Side-chain swaps in a nanobody against an anti-sigma factor antagonist

The starting design is a 121-residue nanobody (VHH) that sets all three CDR loops against helices and an adjoining loop of its target, an anti-sigma factor antagonist (possibly one domain of it) from unclassified Acidobacteriota. All structures and effects on binding described here come from prediction, not from experiment.

Target: MAQPRLELEKLAGSDGDRLILGLKGPLSVETVPNFIQTVRPERAAHLILEMSGVSFLDSAGVGALVQLFVHRRNKGQTFALAGLTHQGSAIIQVAGLRKLFPTYASSEEALASGNH

Starting design: QVQLQESGGGLVQAGGSLRLSCAASGTGFTIIIMGWYRQAPGKEREFVAAILIHGVTDYADSVKGRFTISRDNAKNTVYLQMNSLKPEDTAVYYCAVKALNLSTYGIYFYWGQGTQVTVSS

Predicted starting complex, target first:
Amino acid sequence: MAQPRLELEKLAGSDGDRLILGLKGPLSVETVPNFIQTVRPERAAHLILEMSGVSFLDSAGVGALVQLFVHRRNKGQTFALAGLTHQGSAIIQVAGLRKLFPTYASSEEALASGNH
Amino acid sequence: QVQLQESGGGLVQAGGSLRLSCAASGTGFTIIIMGWYRQAPGKEREFVAAILIHGVTDYADSVKGRFTISRDNAKNTVYLQMNSLKPEDTAVYYCAVKALNLSTYGIYFYWGQGTQVTVSS
Repeated sequence: MAQPRLELEKLAGSDGDRLILGLKGPLSVETVPNFIQTVRPERAAHLILEMSGVSFLDSAGVGALVQLFVHRRNKGQTFALAGLTHQGSAIIQVAGLRKLFPTYASSEEALASGNH
Repeated sequence: QVQLQESGGGLVQAGGSLRLSCAASGTGFTIIIMGWYRQAPGKEREFVAAILIHGVTDYADSVKGRFTISRDNAKNTVYLQMNSLKPEDTAVYYCAVKALNLSTYGIYFYWGQGTQVTVSS
């Protein structure tokens, strides 16, 4: 079976309430369909994407992140990004979507914010 | 694909209030951001306020504390309550939205036709 160019790895999660998925590779027009197909079914109440391994993010990738946000919001589930690279942060800001996603410098910081 | 209809503009004296409305119609999209821009004669169009699908708001410094943006997601309608109006607020006000196309994942920007707000001294 051909290996996907974007890899997803479970970094943390317990009882299905909170899940951290680490992404490695480009999130772009070519990888978006598989990314959506893998992540959209996720049922964890709180999902954090660890993005430090995403060295390239294009407009299709941003659209996919928005689609996941909307999908999870409609189900009462949360969605956040952690560890955006400089390139990833810049494209989200240029798209005017910086305030749409909760974002954190790291997954550790994202987990700490949920302790209250 | 997305059509916008503004209403609520008009003539008002300084210190008065107006409420603008903008309804979005069409199918196959989800509206992520709804907002207002304005353009005074001889000036560039400028940002006024925006509200995201989850309720987070943003305001231009010049209107902060006087204008309140809100949205009704069931009706795809955004409102701008404008209080303590000043002559400097005189402009054509444009509704604008960013909508996610549900089949392509594209995010597209749409403009309304505009509604005139005139604030007399």

Numbering is sequential along each chain and follows no antibody scheme. The binder's CDR1 rests on the target's Val66, Val70, Leu97 and Leu100. CDR2 meets target Phe69, Arg73, Lys99 and Leu100, with a salt bridge from binder Asp58 to Lys99. CDR3 covers target Val32, Gly63, Val66 and Gln67 and reaches Ala95. Each mutant is made from, and compared with, the best design so far, called the reference. Swaps are always in the binder.

1. The first mutant is p.Lys98Thr, in CDR3, where the lysine hydrogen-bonds to the backbone of target Ala95. Should this swap be adopted, the target is predicted to be held far more weakly. The mutant finds no reliable placement, and the starting design remains the reference. Threonine is probably too short to reach the backbone as lysine does.

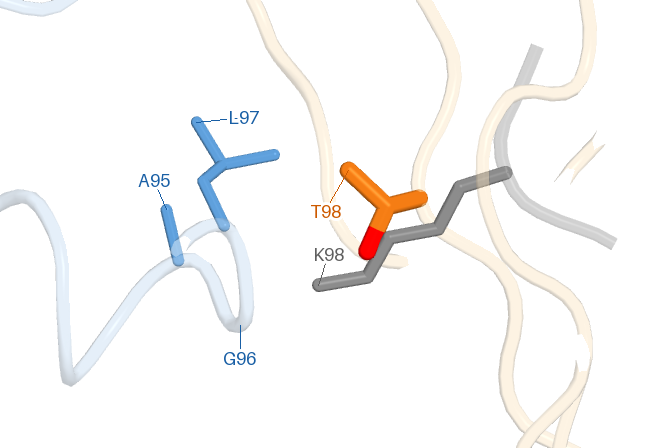
The p.Lys98Thr swap near target Ala95, Gly96 and Leu97, with the old side chain gray, the new one orange and target residues blue. These views use one predicted model apiece and draw its polar contacts as dashes; the text counts only contacts that most of the models share.

2. The swap p.Leu102Glu replaces a CDR3 leucine that has no lasting contact with the target. The mutant's affinity is estimated to be higher than that of the reference, and it becomes the new reference. Glu102 makes no persistent contact either, though binder Tyr105 now touches target Ile36. The contacts do not clearly explain the gain; a polar residue may simply suit an exposed position.

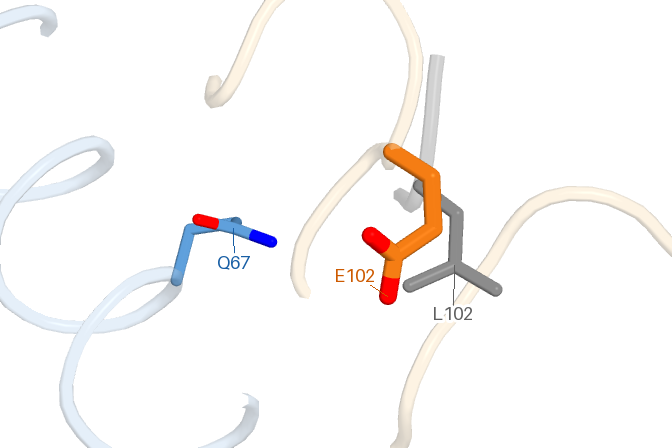
The p.Leu102Glu swap beside target Gln67.

3. The mutant p.Thr30Ile/p.His54Asn alters CDR1 and CDR2. Thr30 lies against target Val70, while His54 touches target Phe69, Arg73 and Leu100 and hydrogen-bonds to the backbone of Lys99 and Leu100. With both swaps in place, the binder is predicted to outbind the reference, and both are carried forward. Ile30 still meets Val70, plausibly a better partner for a wholly nonpolar side chain. Asn54 keeps Phe69, Leu100 and the bond to Lys99 but drops the other contacts, and binder Ile107 leaves target Val66. Neither swap can be credited alone.

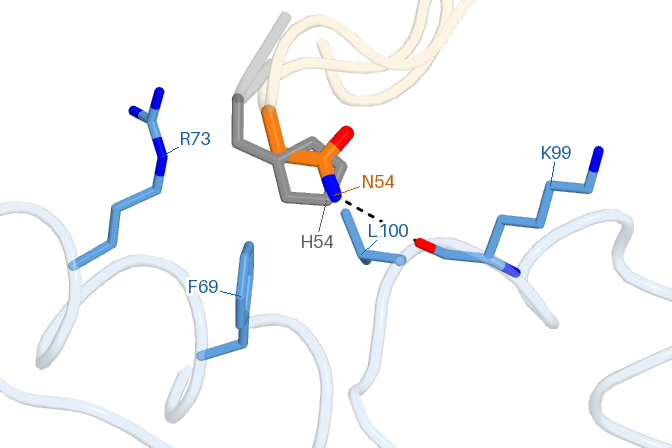
The p.His54Asn swap among target Phe69, Arg73, Lys99 and Leu100.

4. In p.Lys98Arg, the lysine bonded to the backbone of target Ala95 gives way to another basic residue. In the model, this mutant looks like a worse binder than the reference and is set aside. Arg98 holds no stable contact, although binder Tyr105 picks up target Ala60. Length and charge seem insufficient: the broad guanidinium group may not fit where lysine's compact amine does.

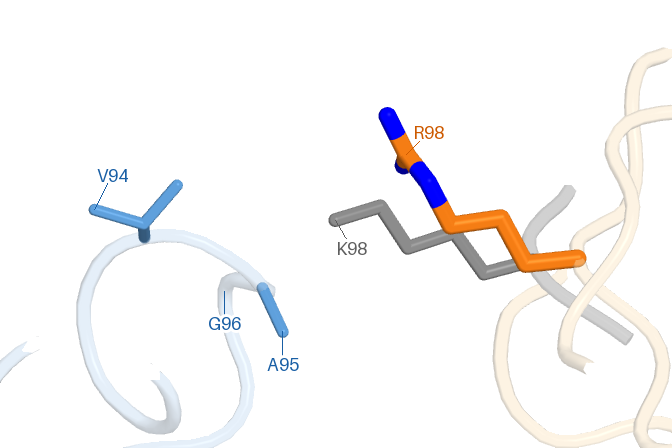
The p.Lys98Arg swap near target Val94, Ala95 and Gly96.

5. The swap p.Tyr105Leu replaces the CDR3 tyrosine that lies across target Val32, Ile36, Gly63 and Gln67. The modelled complex is likely far looser than with the reference, so the tyrosine stays. No dependable binding position emerges. Leucine is hydrophobic, but probably lacks the reach and flat face needed to span this helical surface.

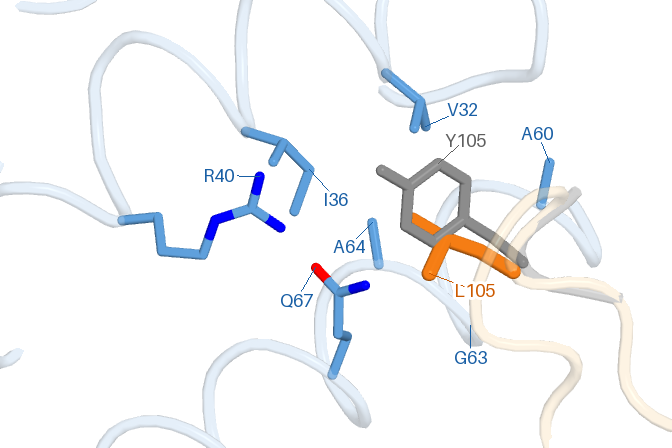
The p.Tyr105Leu mutant laid onto the reference's pose, near target Val32, Ile36, Gly63 and Gln67.

6. In p.Tyr105Trp, the same tyrosine, resting on target Val32, Ile36, Gly63 and Gln67, becomes a larger aromatic. Should this swap be adopted, the predicted hold on the target will be much weaker, so the reference stands. Trp105 retains three of those partners and adds Ala60, but loses Gly63. The bulkier ring may be unable to settle as close to the helix, suggesting that shape matters beyond aromaticity.

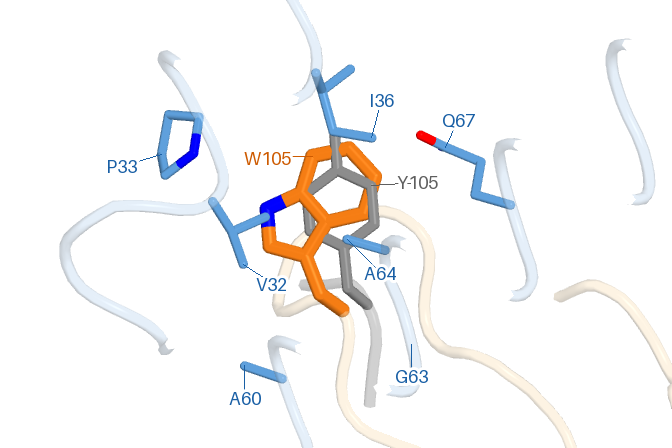
The p.Tyr105Trp swap among target Val32, Ile36, Ala60, Gly63 and Gln67.

7. The swap p.Tyr105Glu puts an acid in place of the ring covering target Val32, Ile36, Gly63 and Gln67. The mutant's affinity is estimated to be far below that of the reference, and it is dropped. Its placement on the target is uncertain. Glutamate presumably forfeits the ring's fit while bringing a charge to a largely nonpolar patch.

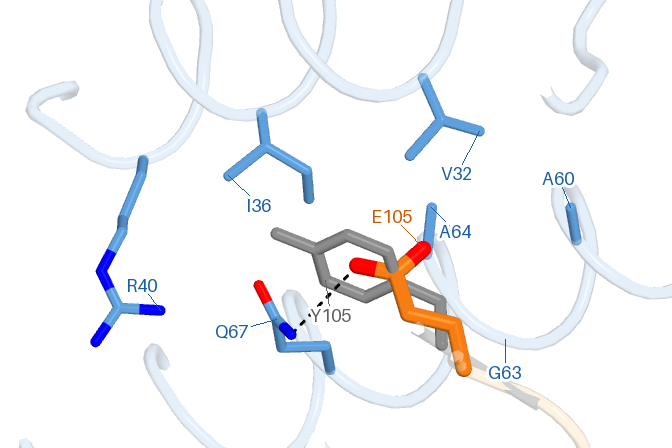
The p.Tyr105Glu swap near target Val32, Ile36, Arg40 and Gln67.

8. The mutant p.Asn54Glu changes the CDR2 residue that touches target Phe69 and Leu100 and bonds to the backbone of Lys99. With this swap in place, the modelled binder appears to underperform the reference, which is retained. Glu54 keeps Phe69 and forms a salt bridge with target Arg73, and binder Tyr105 gains target Ala64, but the links to Lys99 and Leu100 disappear. A charged glutamate cannot donate a hydrogen bond, and the salt bridge apparently does not make up the loss.

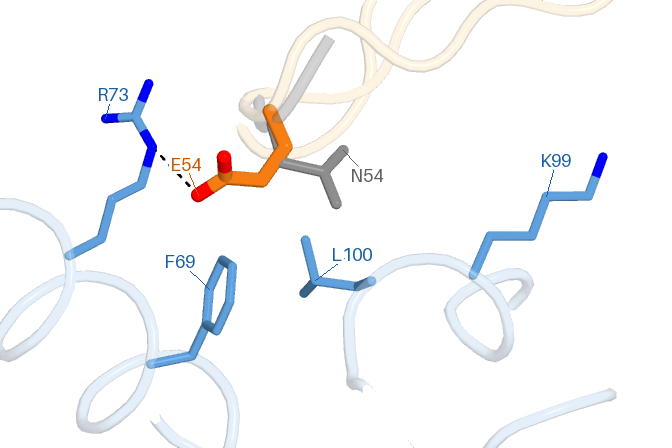
The p.Asn54Glu swap among target Phe69, Arg73, Lys99 and Leu100.

9. The swap p.Leu52Phe enlarges a CDR2 side chain lying against target Lys99 and Leu100. In prediction, the mutant looks like neither a better nor a worse binder than the reference, and Leu52 is kept. Phe52 touches the same residues. Binder Ile53 gains target Val70 and binder Asp58 regains its salt bridge to Lys99, while binder Asn54 loses its backbone bond to Lys99. These shifts may roughly cancel.

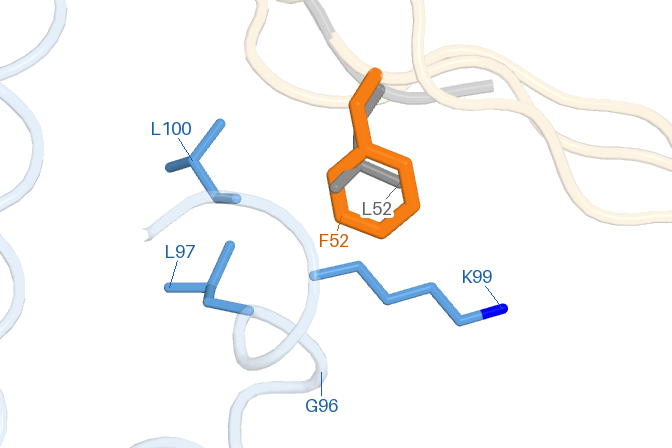
The p.Leu52Phe swap near target Leu97, Lys99 and Leu100.

10. In p.Ile107Met, a flexible side chain replaces the CDR3 isoleucine, which now touches only target Gly63. The computed complex is likely no different in strength from that of the reference, which stays unchanged. Met107 adds target Val62 and Leu97. The cost of ordering a flexible chain may offset the extra hydrophobic contact.

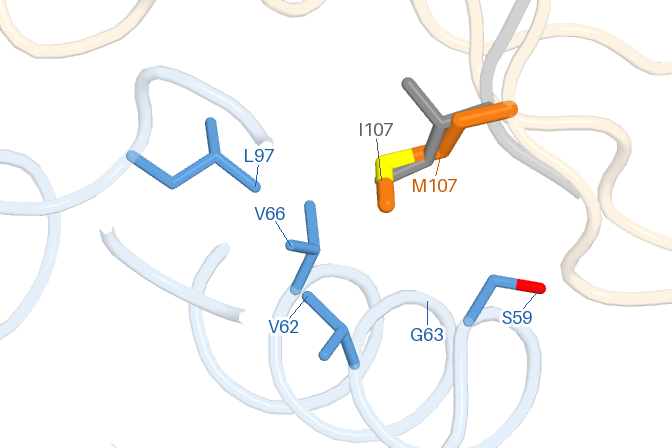
The p.Ile107Met swap near target Val62, Gly63, Val66 and Leu97.

11. The swap p.Ile107Pro places proline at the same position over target Gly63. Should it be adopted, the target is expected to be held far more weakly, so it is not taken up. The model cannot place this mutant with confidence. Proline offers little reach, removes a backbone NH and restricts the chain, which may distort CDR3.

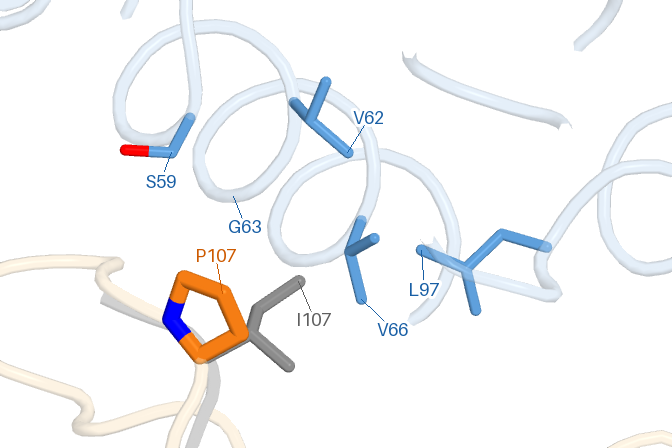
The p.Ile107Pro mutant laid onto the reference's pose, near target Val62, Gly63, Val66 and Leu97.

12. The mutant p.Tyr108Gly removes a CDR3 side chain with no sustained target contact. Its affinity is estimated to be close to that of the reference, and Tyr108 is retained. Gly108 likewise stays clear of the target, so this ring probably contributes little to the interface.

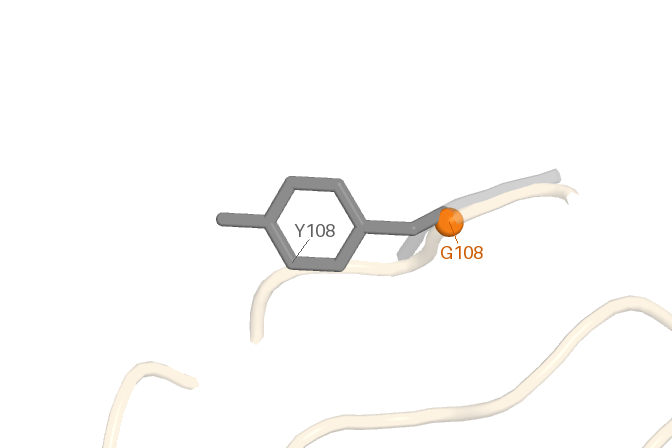
The p.Tyr108Gly swap, with no target residue close enough to be drawn.

13. In p.Lys98Val, a nonpolar residue replaces the lysine bonded to the backbone of target Ala95. With this swap in place, the binder is predicted to fall far short of the reference, so lysine stays. No trustworthy pose is found. Like threonine, valine is short and branched, and it has no side-chain donor at all. Together with the arginine mutant, this suggests a need for both lysine's reach and its small charged tip.

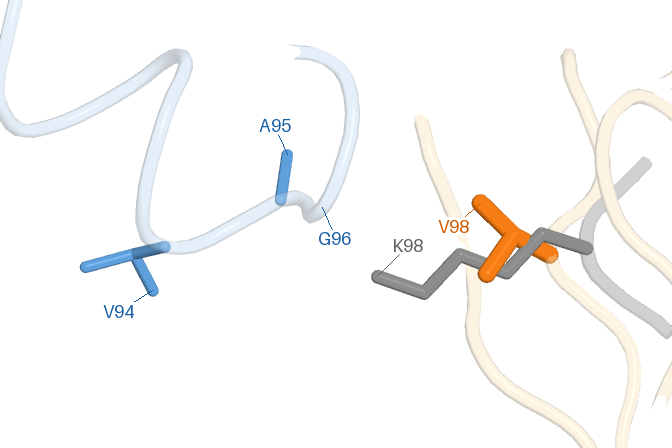
The p.Lys98Val swap near target Val94, Ala95 and Gly96.

14. The swap p.Ile107Phe substitutes an aromatic ring for the isoleucine on target Gly63. In the model, the mutant looks like a better binder than the reference and takes its place. Phe107 contacts target Val62, Gly63, Val66 and Leu97, and binder Ile53 gains target Val70. Glycine leaves room on the helix surface, and a rigid ring probably fills it better than isoleucine or methionine, reaching Val66 as methionine does not.

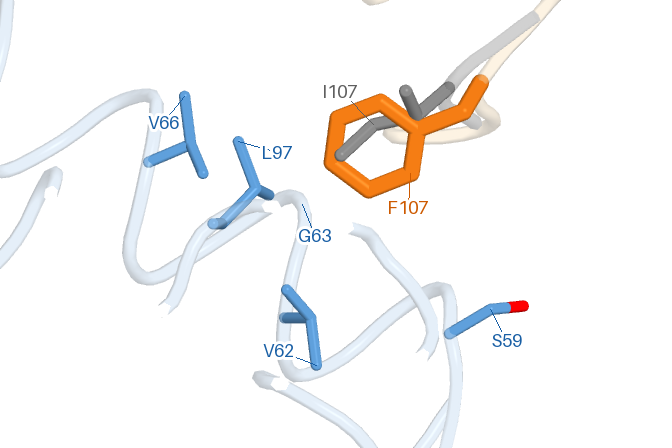
The p.Ile107Phe swap among target Val62, Gly63, Val66 and Leu97.

15. The mutant p.Ile33His alters the CDR1 residue resting on target Leu97. The predicted complex is likely looser than with the reference, and Ile33 remains. His33 leaves Leu97 to touch target Gly96 and hydrogen-bond to its backbone, while binder Leu52 regains target Lys99. The new polar bond seems a poor exchange for hydrophobic contact with the leucine.

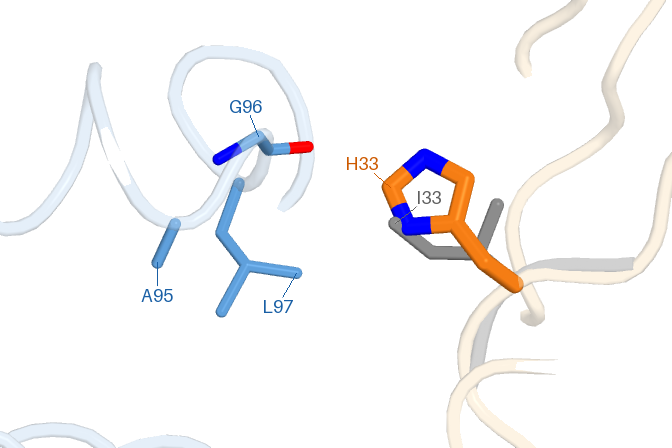
The p.Ile33His swap near target Ala95, Gly96 and Leu97.

16. The swap p.Ile53Phe changes a CDR2 residue in contact with target Val70. Should it be adopted, the target is predicted to be held more tightly, and this mutant becomes the reference. Phe53 keeps Val70 and extends to target Arg73, whose long side chain can lie against an aromatic face. Binder Ile32 also picks up target Leu97 and Leu100, and binder Leu52 picks up Lys99, so closer seating of both loops may contribute.

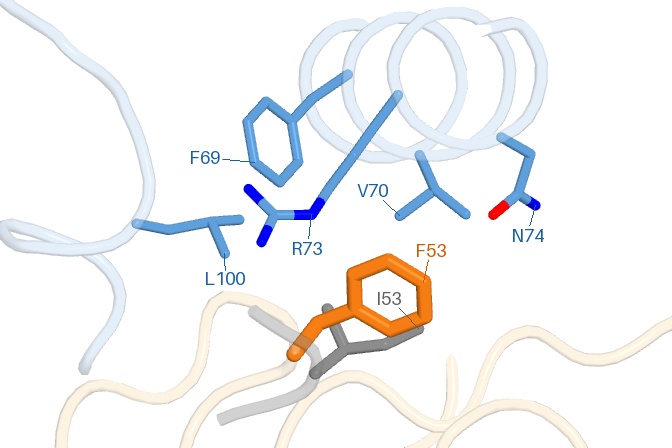
The p.Ile53Phe swap near target Phe69, Val70, Arg73 and Asn74.

17. The mutant p.Leu52Ile/p.Asn54Ile changes two CDR2 residues. Leu52 lies on target Lys99 and Leu100, while Asn54 touches target Phe69 and Leu100 and now bonds to the backbone of both Lys99 and Leu100. The mutant's affinity is estimated to be much lower than that of the reference, and neither swap is kept. Ile52 only grazes Leu100, and Ile54 touches Phe69, Arg73 and Leu100 without hydrogen bonds. Binder Ile32 loses target Leu97 and Leu100, and binder Glu102 loses a hydrogen bond it has acquired with target Gln67. Loss of the donor at 54 would fit the glutamate result, but the two effects cannot be separated.

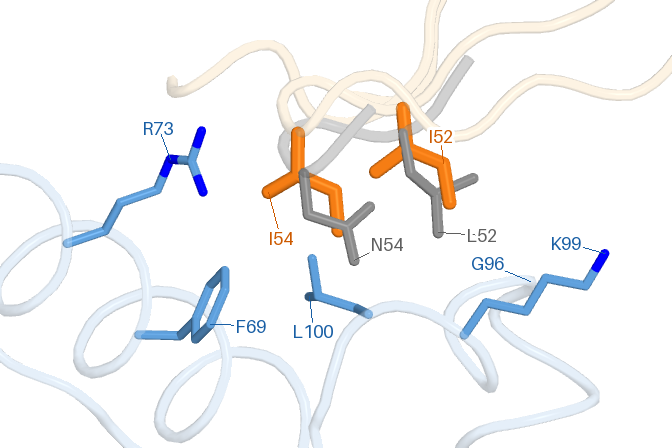
The p.Leu52Ile/p.Asn54Ile swaps near target Phe69, Arg73, Lys99 and Leu100.

The best design overall is mutant 16, which carries p.Thr30Ile/p.Ile53Phe/p.His54Asn/p.Leu102Glu/p.Ile107Phe. It is predicted to bind far better than the starting design, with a confidently modelled interface.

Final design: QVQLQESGGGLVQAGGSLRLSCAASGTGFIIIIMGWYRQAPGKEREFVAAILFNGVTDYADSVKGRFTISRDNAKNTVYLQMNSLKPEDTAVYYCAVKALNESTYGFYFYWGQGTQVTVSS

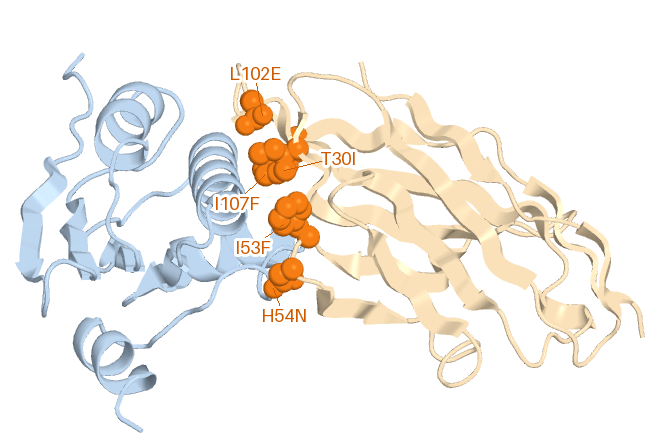
The whole final complex, with the target pale blue, the binder pale orange and the side chains that differ from the start as orange spheres.

Against this target, the predictions favor close-fitting aromatic and nonpolar side chains on the helices, supported by hydrogen bonds to exposed backbone. The binder positions most sensitive to the swaps tried include Tyr105, spread across target Val32, Ile36, Ala60, Gly63, Ala64 and Gln67, and Lys98, which reaches the backbone of target Ala95. Phenylalanine is favored at binder position 107, over target Val62, Gly63, Val66 and Leu97, and at 53, against target Val70 and Arg73. Binder position 33 prefers a nonpolar partner for target Leu97, and 54 appears to want a donor such as asparagine for the backbone of target Lys99 and Leu100. Binder Ile30, Ile32, Leu52, Val56 and Leu100 complete the nonpolar surface. Glutamate is favored over leucine at binder position 102, which in the final model hydrogen-bonds to target Gln67 and His71, while 108 tolerates losing its side chain.

The predictions argue against shorter or bulkier replacements at binder positions 98 and 105, an acid at 54 or 105, histidine at 33, proline at 107, and isoleucine at 52 and 54 together. A new salt bridge or hydrogen bond is not favored here when it displaces a contact that already fits.